Antibody variants against Glutaredoxin 3

The target is Glutaredoxin 3, or possibly one domain of it: MTKVMMYTLSTCPWCKKTKQWFNDRNIPFDFVDYDKAEKDEQKVIQDRVRKENLTLSFPIVYIDDKVIQGYSPDKYDEMMSKK

The starting antibody Fv, numbered sequentially along each chain, was: VH: QVQLVQSGAEVKKPGSSVKVSCKASGGSLRDSAVSWVRQAPGQGLEWMGWIALILNVDNYAQKFQGRVIITADESSNTAYMELNSLKSEDTAVYYCAKGPDAGDESELFYSIGKFKIWGQGTMVTVSS VL: DIVLTQTPLSLPVSLGDQASISCRSSQSILNSYGYSFLHWYLQKPGQSPKLLIYKASNRASGVPDRFSGSGSGTDFTLKISRVEAEDLGVYFCSQLDQGWSITFGAGTKLELK

Modelled complex:
């Protein structure tokens, strides 16, 4: 079963479009709004993003073992179709 | 259209400090990180640090750690760079710069290190 | 710190020439998911730098299609298919590293022969 998780900002239009893209396709996902997280959780997210050589720019979308940074429907389609 | 307007040129003596302002208009400083970049006469670009208000994060180049303080005031939509213990080699044009507005040219919100919008530069001259 | 080495430091051209500028990083800046935060700027005399290319190969808004960027990992190239007078100036590459620090290359001056 494909697992989808994302880091988002609560006010980010691209993050809203990303959530909508998965919702329209009935693909379940978890998310954390970085700007509403406690400072300790923000630090954990920062450390993860740094270790993965990513920037702290949103959305950050994890599909199983793959990460896609940004609103990118074509890449989401590609990752979802590979299983 | 976001614009960045910087404070005017300054002449300083060695050992003093300078504080350069960078006022944003047409958008909020919260929308992306604001960086400070300097350029000595006839030389290349040198990044000093950035501040990101919505992310609660700042970062400084190692060379400037302990000498530079970057702040931002959301209510006045103005960022500041203060450089202490000035030396003659600090003579340079100091730029503020930021990424594009959210969603502009990118599928990413809140860009770091992508300098679409630059201030006009502030010449700081350090001489005895 | 990641060092960006630009070559050449000076590139004399005639108008209409093709130009190619190299930026090499001291270590790979490719993340495991295919991104390199490598950007190109043009600075004309007396002006602030202007963003041309972001993430190695994406043209910024308003940048003519004669500019193209390529490369991945350690080796990056900016190409100008037909140099125009407005393209003269100093070209800089920049990168964002794992610690979210930024470095610039030393610059390449594109100038008339």
């Amino acid at each position: 079963m494909t697992k989808v998780m994302m880091y988002t900002l609560s006010t980010c239009p691209w993050c809203k479009k990303t959530k909508q893209w998965f919702n329209d396709r009935n693909i379940p996902f978890d998310f954390v709004d970085y700007d509403k997280a406690e400072k300790d959780e923000q630090k954990v997210i920062q450390d993860r993003v740094r270790k993965e050589n990513l920037t702290l720019s949103f959305p950050i979308v994890y599909i199983d073992d793959k990460v896609i940074q940004g609103y990118s429907p074509d890449k989401y389609d590609e990752m979802m179709s590979k299983k | 259209q976001v614009q960045l307007v910087q404070s005017g040129a300054e002449v300083k003596k060695p050992g003093s400090s300078v504080k350069v302002s960078c006022k944003a208009s047409g958008g909020s400083l919260r929308d992306s990180a604001v960086s400070w970049v300097r350029q000595a006469p006839g030389q290349g670009l040198e990044w000093m640090g950035w501040i990101a208000l919505i992310l609660n994060v700042d970062n400084y180049a190692q060379k400037f750690q302990g000498r530079v303080i970057i702040t931002a005031d959301e209510s006045s939509n103005t960022a500041y760079m203060e450089l202490n213990s000035l030396k003659s080699e600090d003579t340079a044009v100091y730029y503020c710069a930021k990424g594009p507005d959210a969603g502009d040219e990118s599928e990413l919100f809140y860009s770091i290190g992508k300098f679409k919008i630059w201030g006009q530069g502030t010449m700081v001259t350090v001489s005895s | 710190d990641i060092v960006l080495t630009q070559t050449p430091l000076s590139l004399p051209v005639s108008l209409g020439d093709q130009a190619s500028i190299s930026c090499r990083s001291s270590q790979s800046i490719l993340n495991s998911y295919g991104y390199s935060f490598l950007h190109w700027y043009l600075q004309k005399p007396g002006q602030s730098p202007k963003l041309l290319i972001y993430k190695a190969s994406n043209r910024a808004s308003g940048v003519p299609d004669r500019f193209s960027g390529s490369g991945s990992g350690t080796d990056f190239t900016l190409k100008i298919s037909r140099v125009e007078a407005e393209d003269l100036g100093v070209y800089f590459c920049s990168q964002l590293d794992q610690g979210w620090s930024i470095t610039f290359g030393a610059g390449t001056k594109l100038e008339l022969k």

Every structure and binding outcome here came from prediction, and nothing was measured.

The first round paired heavy-chain D31N with light-chain Y33T, and it ranked far lower than the starting design. Light-chain Tyr33, in CDR-L1, had rested against target Lys66 and Val67, while heavy-chain Asp31, in CDR-H1, had no regular partner. The variant could not be placed reliably on the target, so neither swap could be singled out. The starting design remained the current lead.

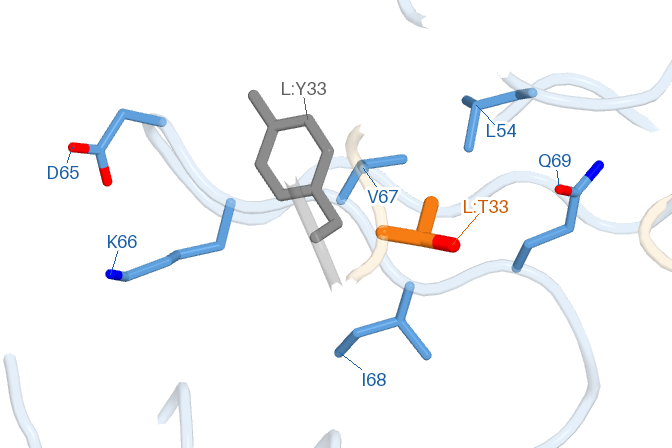
Light-chain Y33T is overlaid on the earlier pose near target Lys66 and Val67, with the old side chain gray, the new one orange and target residues blue. Here and below, any dashes link polar atoms that lie close in one sampled model; some don't hold up in repeat predictions, and the text doesn't count them.

Round two combined heavy-chain L55A with light-chain Y33D and was strongly disfavored by the calculation. Heavy-chain Leu55, in CDR-H2, had nestled among target Tyr34, Leu56 and Phe58, with a backbone hydrogen bond to Tyr34. Alanine would leave much of that hydrophobic patch uncovered, and aspartate replaced an aromatic ring with a charge. Either could have mattered, but no dependable pose emerged, and both were dropped.

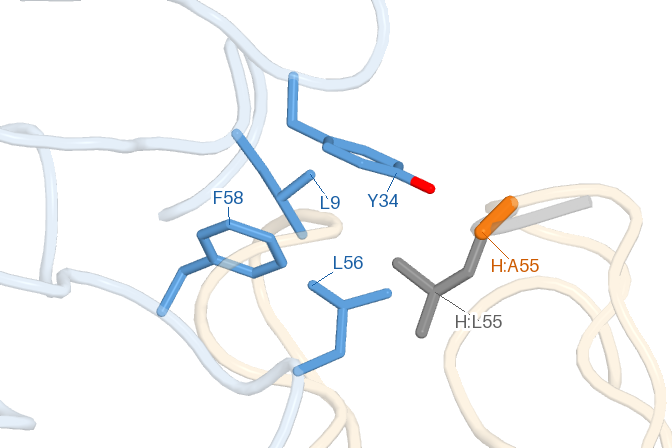
Heavy-chain L55A is overlaid on the earlier pose beside target Tyr34, Leu56 and Phe58.

In round three, heavy-chain E105D with light-chain Y33T ranked higher and became the current lead. The smaller light-chain Thr33 lay against target Leu54 instead of Lys66 and Val67. Heavy-chain position 105, in CDR-H3, kept its charge and had no lasting contact before or after. Since Y33T had also appeared in round one, its value apparently depended on the accompanying swap.

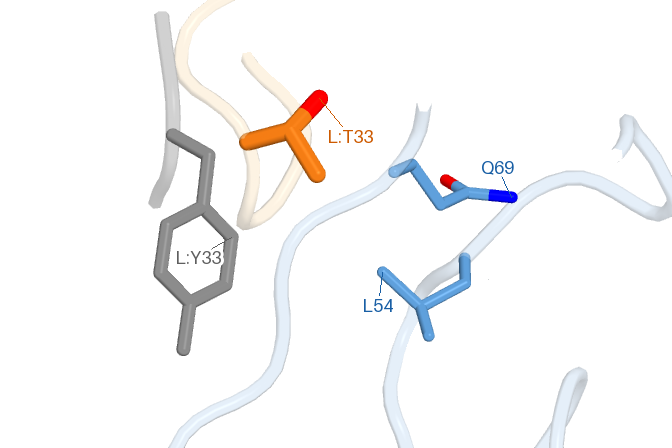
Light-chain Y33T is shown near target Leu54 and Gln69, with the old binder overlaid on the new pose.

Heavy-chain G103K, tried alone in round four, was inferior by the score and was set aside. Glycine and lysine both merely grazed target Trp14. The contacts did not explain the decline, though CDR-H3 may have benefited from the backbone freedom of glycine.

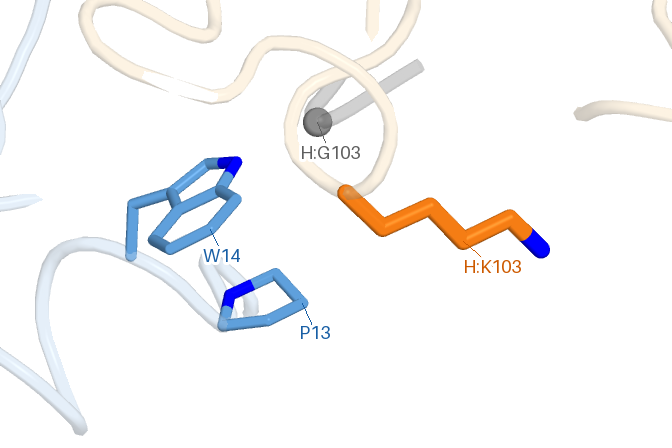
Heavy-chain G103K is shown beside target Pro13 and Trp14.

Round five made the single swap light-chain S32Y, which ranked far below the current lead. The serine, in CDR-L1, had formed a hydrogen bond to the backbone of target Glu52. With tyrosine, the prediction found no convincing arrangement of the complex. A large ring may have fitted poorly where a short hydroxyl had approached the target backbone, and Ser32 stayed.

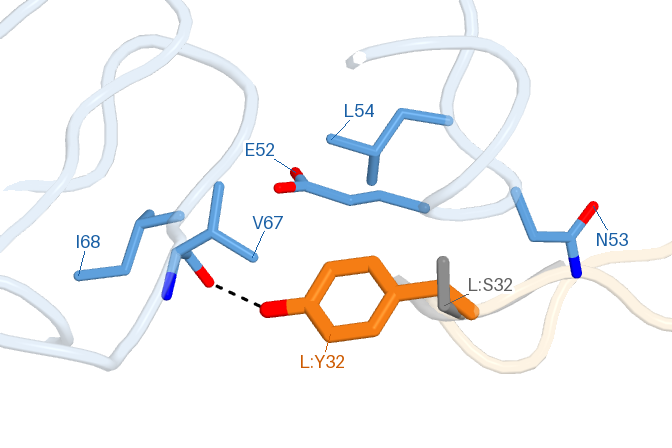
Light-chain S32Y is shown near target Glu52, Asn53 and Leu54.

Round six introduced heavy-chain L55Q, V57L, F109H and Y110F, and the calculation disfavored the set. Heavy-chain Gln55 stayed against target Tyr34 and Leu56 and bonded to the Leu56 backbone, but gave up Phe58 and the hydrogen bond to Tyr34. Heavy-chain Leu57 leaned more firmly on target Gln46. In CDR-H3, His109 kept the backbone pairing with target Phe58, Phe110 made a backbone hydrogen bond to target Ser57, and Ser106 lost its bond to target Trp14. A polar amide in the hydrophobic patch was a plausible cost, though untested alone. None of the swaps was kept.

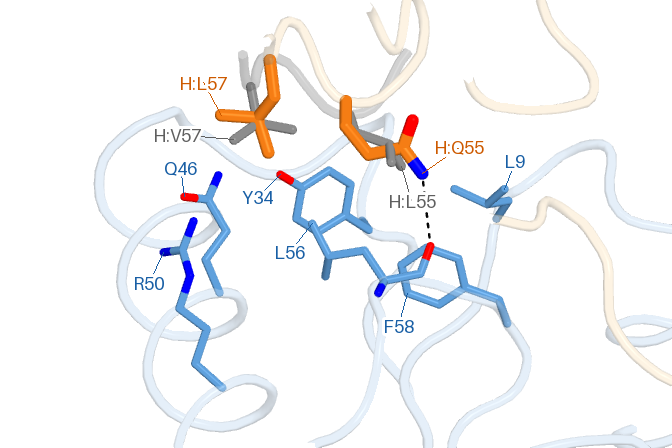
Heavy-chain L55Q and V57L are shown with target Tyr34, Gln46, Leu56 and Phe58.

Round seven brought heavy-chain A102L, F109Y and Y110S together with light-chain L96Y. The variant was superior by the score and took over as the current lead. Heavy-chain Phe109 had touched target Leu9 and paired with the Phe58 backbone, whereas Tyr109 only brushed Ser57 and Phe58. Heavy-chain Leu102 found no regular partner, Ser110 remained marginal, and light-chain Tyr96 met target Thr55 as the leucine had. Elsewhere in CDR-H3, Asp105 replaced Ser106 in hydrogen bonding to target Trp14, Ser106 settled against that tryptophan, and Glu107 let go of target Tyr71. The gain may have reflected this reseating of the loop, but no single swap could be credited.

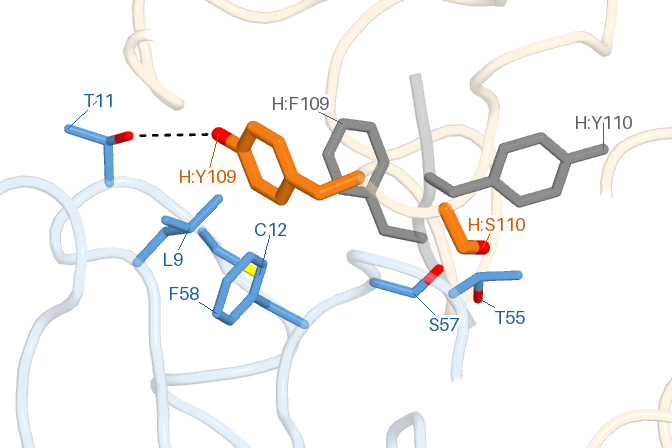
Heavy-chain F109Y and Y110S are shown near target Leu9, Ser57 and Phe58.

With heavy-chain Y109E in round eight, the ranking was essentially unchanged. Glutamate skimmed target Ser57, much as tyrosine had skimmed Ser57 and Phe58. The ring therefore seemed to contribute little at this stage. The current lead kept Tyr109.

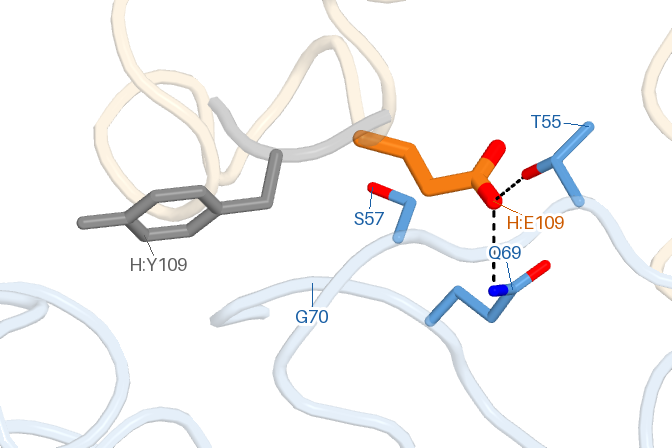
Heavy-chain Y109E is shown near target Ser57, Gln69 and Gly70, with the old binder overlaid on the new pose.

Round nine tested heavy-chain V57A with light-chain T33Y, Y35R and Y96D, and it ranked much lower. The antibody shifted on the target. Heavy-chain Ala57 lost the valine's contact with target Gln46, light-chain Asp96 left target Thr55, and light-chain Trp100 lost its hydrogen bond to the target Leu54 backbone. Light-chain Tyr33 added a bond to the target Gln69 backbone, while position 35 stayed disengaged. Giving up nonpolar surface at two sites may have unseated the binder, and the set was discarded.

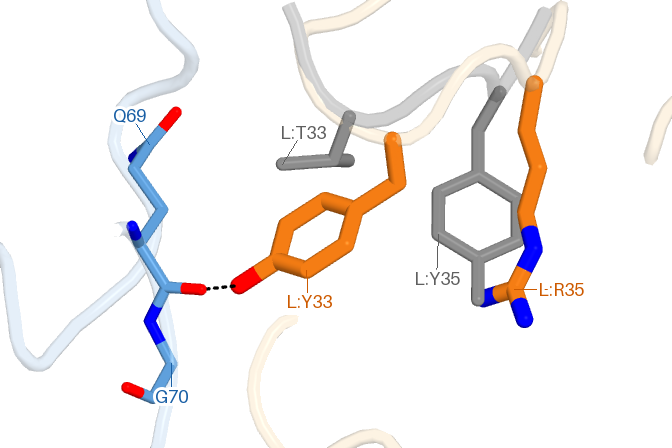
Light-chain T33Y and Y35R are shown near target Gln69 and Gly70, with the old binder overlaid on the new pose.

In round ten, heavy-chain L108N was favored by the calculation and became the current lead. Neither the outgoing leucine nor the asparagine held a persistent contact with the target, so direct contacts did not account for the gain. Replacing an unengaged hydrophobic side chain with a polar one may have helped CDR-H3 settle. In this design's model, heavy-chain Tyr109 lay against target Ser57, Gln69 and Gly70, and heavy-chain Gly103 paired with the backbone of target Trp14.

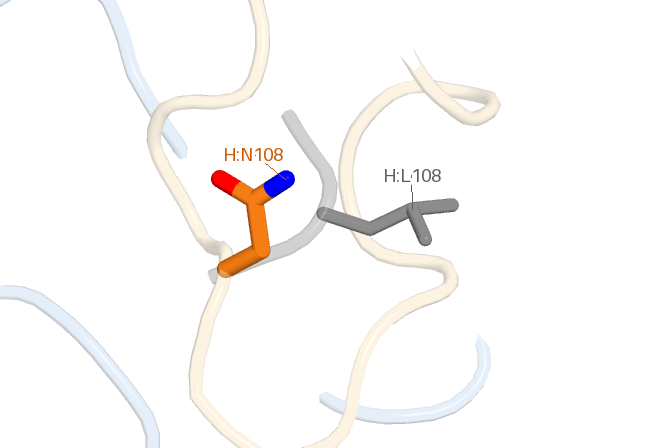
Heavy-chain L108N is shown, with no target residue near enough to be drawn.

Round eleven joined heavy-chain N56L to light-chain Q98L, and the pair ranked lower. Heavy-chain Asn56, in CDR-H2, had made a hydrogen bond to target Gln42, which the leucine side chain could not reproduce. Light-chain position 98 stayed against target Asn53 either way. The lost bond was the likelier cause, although the swaps were not separated. Both amides were retained.

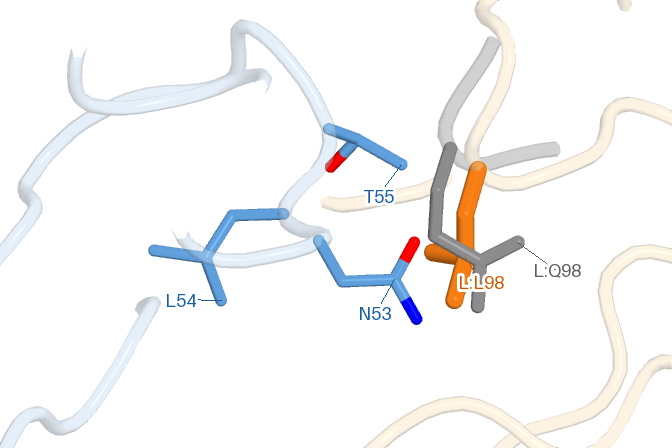
Light-chain Q98L is shown beside target Asn53, Leu54 and Thr55.

Light-chain G99D and W100T, in round twelve, proved far inferior by the score. Light-chain Trp100, in CDR-L3, had spanned target Gln46, Val49 and Arg50 on a helix and Thr55 and Leu56 in the following loop, with a hydrogen bond to the Leu54 backbone. Threonine kept none of this, and light-chain Asp99 lost the glycine's faint contact with Arg50. New contacts, including a salt bridge from heavy-chain Arg30 to target Asp35, did not compensate. Removal of the indole was the probable cause, and the current lead stood.

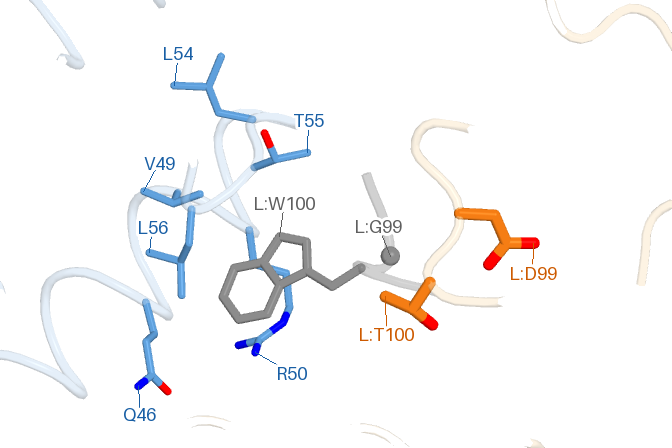
Light-chain W100T and G99D are shown with target Gln46, Val49, Arg50 and Leu56.

Round thirteen combined heavy-chain G103F and Y109F with light-chain F37L and Y96L, a set the calculation heavily disfavored. Heavy-chain Phe103 gained contact with target Thr11, Cys12 and Pro13, but Phe109 moved from target Ser57, Gln69 and Gly70 to Thr55 and Leu56. Both light-chain leucines fell away from Thr55, which the aromatic rings had touched. Hydrogen bonds from heavy-chain Asp105 and Ser110 and light-chain Trp100 also disappeared. The new nonpolar contacts seemed to come at the expense of the existing fit, and nothing was carried forward.

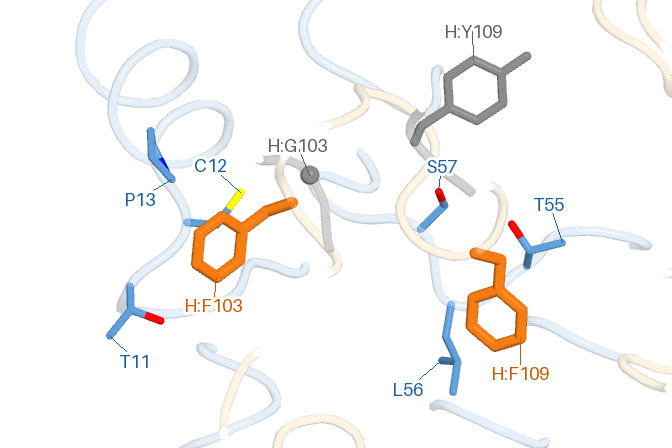
Heavy-chain Y109F and G103F are shown near target Cys12, Pro13, Thr55 and Leu56, with the old binder overlaid on the new pose.

In round fourteen, heavy-chain R30I and S110N ranked below the current lead and were not adopted. Heavy-chain Ser110 had formed a hydrogen bond with target Ser57, whereas the longer asparagine made only glancing contact with Thr55 and Ser57. Heavy-chain position 30 remained unengaged, and light-chain Trp100 slipped off target Thr55. A short hydroxyl may have suited this spot better, though R30I could also have contributed.

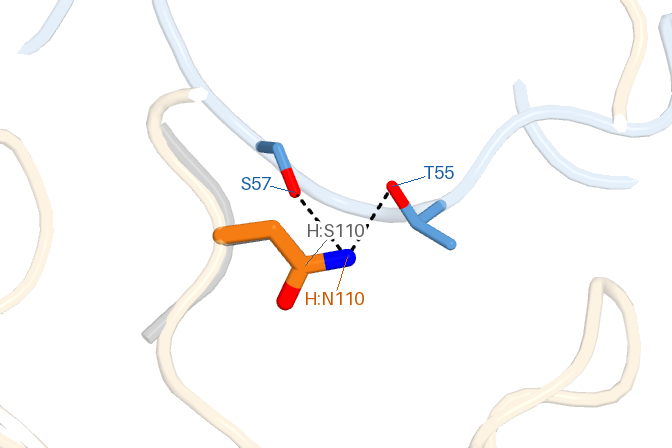
Heavy-chain S110N is shown beside target Thr55 and Ser57.

Round fifteen made heavy-chain L102W, G103H and D105W along with light-chain W100Y, and the result ranked far lower. Heavy-chain Trp102 spread over target Leu9, Thr11, Cys12 and Pro13, and His103 touched Pro13, but positions 103 and 105 lost their backbone hydrogen bonds to target Trp14. Light-chain Tyr100 reached only target Arg50 and Leu56 and made no bond to Leu54. Extra bulk in CDR-H3 and a smaller ring in CDR-L3 were both plausible costs, and the swaps were rejected.

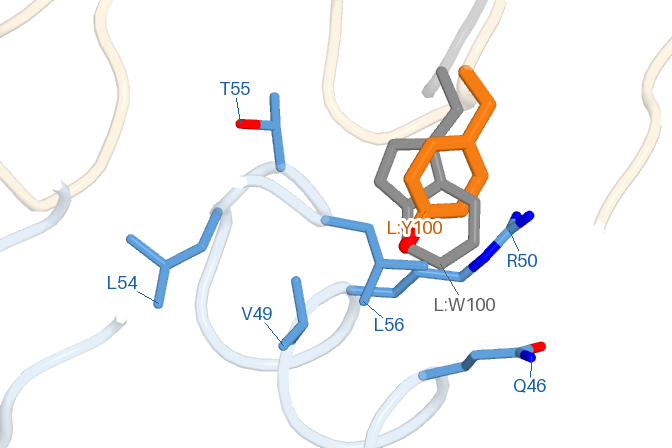
Light-chain W100Y is shown with target Val49, Arg50, Leu54 and Leu56.

Round sixteen tried heavy-chain R30Y and D105P with light-chain S32V and W100M, and it was markedly inferior by the score. No trustworthy pose was obtained. Methionine lacked the broad face and ring NH of light-chain Trp100, and proline may have distorted the backbone where heavy-chain Asp105 had bonded to target Trp14. Heavy-chain Arg30 and light-chain Ser32 had made little or no contact. The causes could not be separated, and the current lead was unchanged.

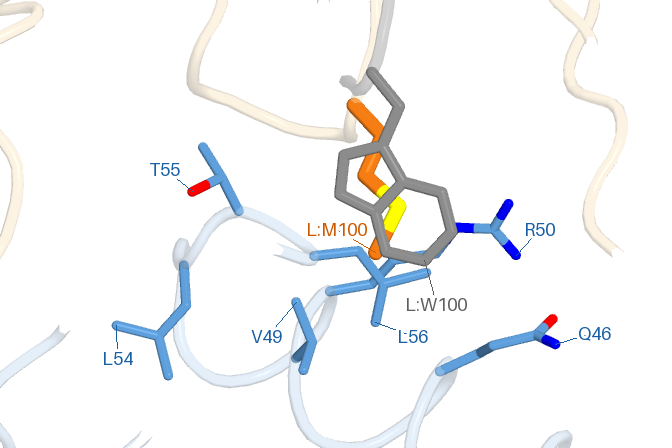
Light-chain W100M is shown with target Gln46, Val49, Arg50 and Leu56.

The best design overall came from round ten. It carried heavy-chain A102L, E105D, L108N, F109Y and Y110S and light-chain Y33T and L96Y, and it ranked far higher than the start, with a moderately confident predicted interface.

Its sequence was: VH: QVQLVQSGAEVKKPGSSVKVSCKASGGSLRDSAVSWVRQAPGQGLEWMGWIALILNVDNYAQKFQGRVIITADESSNTAYMELNSLKSEDTAVYYCAKGPDLGDDSENYSSIGKFKIWGQGTMVTVSS VL: DIVLTQTPLSLPVSLGDQASISCRSSQSILNSTGYSFLHWYLQKPGQSPKLLIYKASNRASGVPDRFSGSGSGTDFTLKISRVEAEDLGVYFCSQYDQGWSITFGAGTKLELK

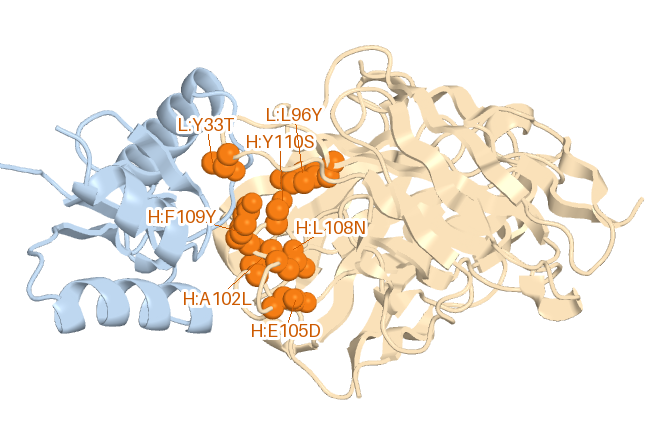
The whole final complex is shown with the target pale blue, the binder pale orange and side chains that differ from the start as orange spheres.

On this target, the predictions favored two hydrophobic anchors. Light-chain Trp100 covered the surface from target Gln46 to Leu56, and heavy-chain Leu55 sat among target Tyr34, Leu56 and Phe58. Every variant replacing either ranked lower, though always alongside other swaps. Around them, the preferred design had aromatic rings at light-chain 37 and 96 against target Thr55, and a compact light-chain Thr33 beside target Ile68 and Gln69.

The favored polar contacts were heavy-chain Asn56 with target Gln42, heavy-chain Ser110 with target Ser57, and backbone hydrogen bonds from heavy-chain Gly103 and Asp105 to target Trp14. Asparagine was preferred to leucine at the unengaged heavy-chain 108. Heavy-chain Tyr109 lay along target Ser57, Gln69 and Gly70, although glutamate had served about as well in an earlier design. The predictions argued against shrinking the anchors, putting tyrosine at light-chain 32, or enlarging heavy-chain Gly103, even when larger side chains added contacts near target Pro13.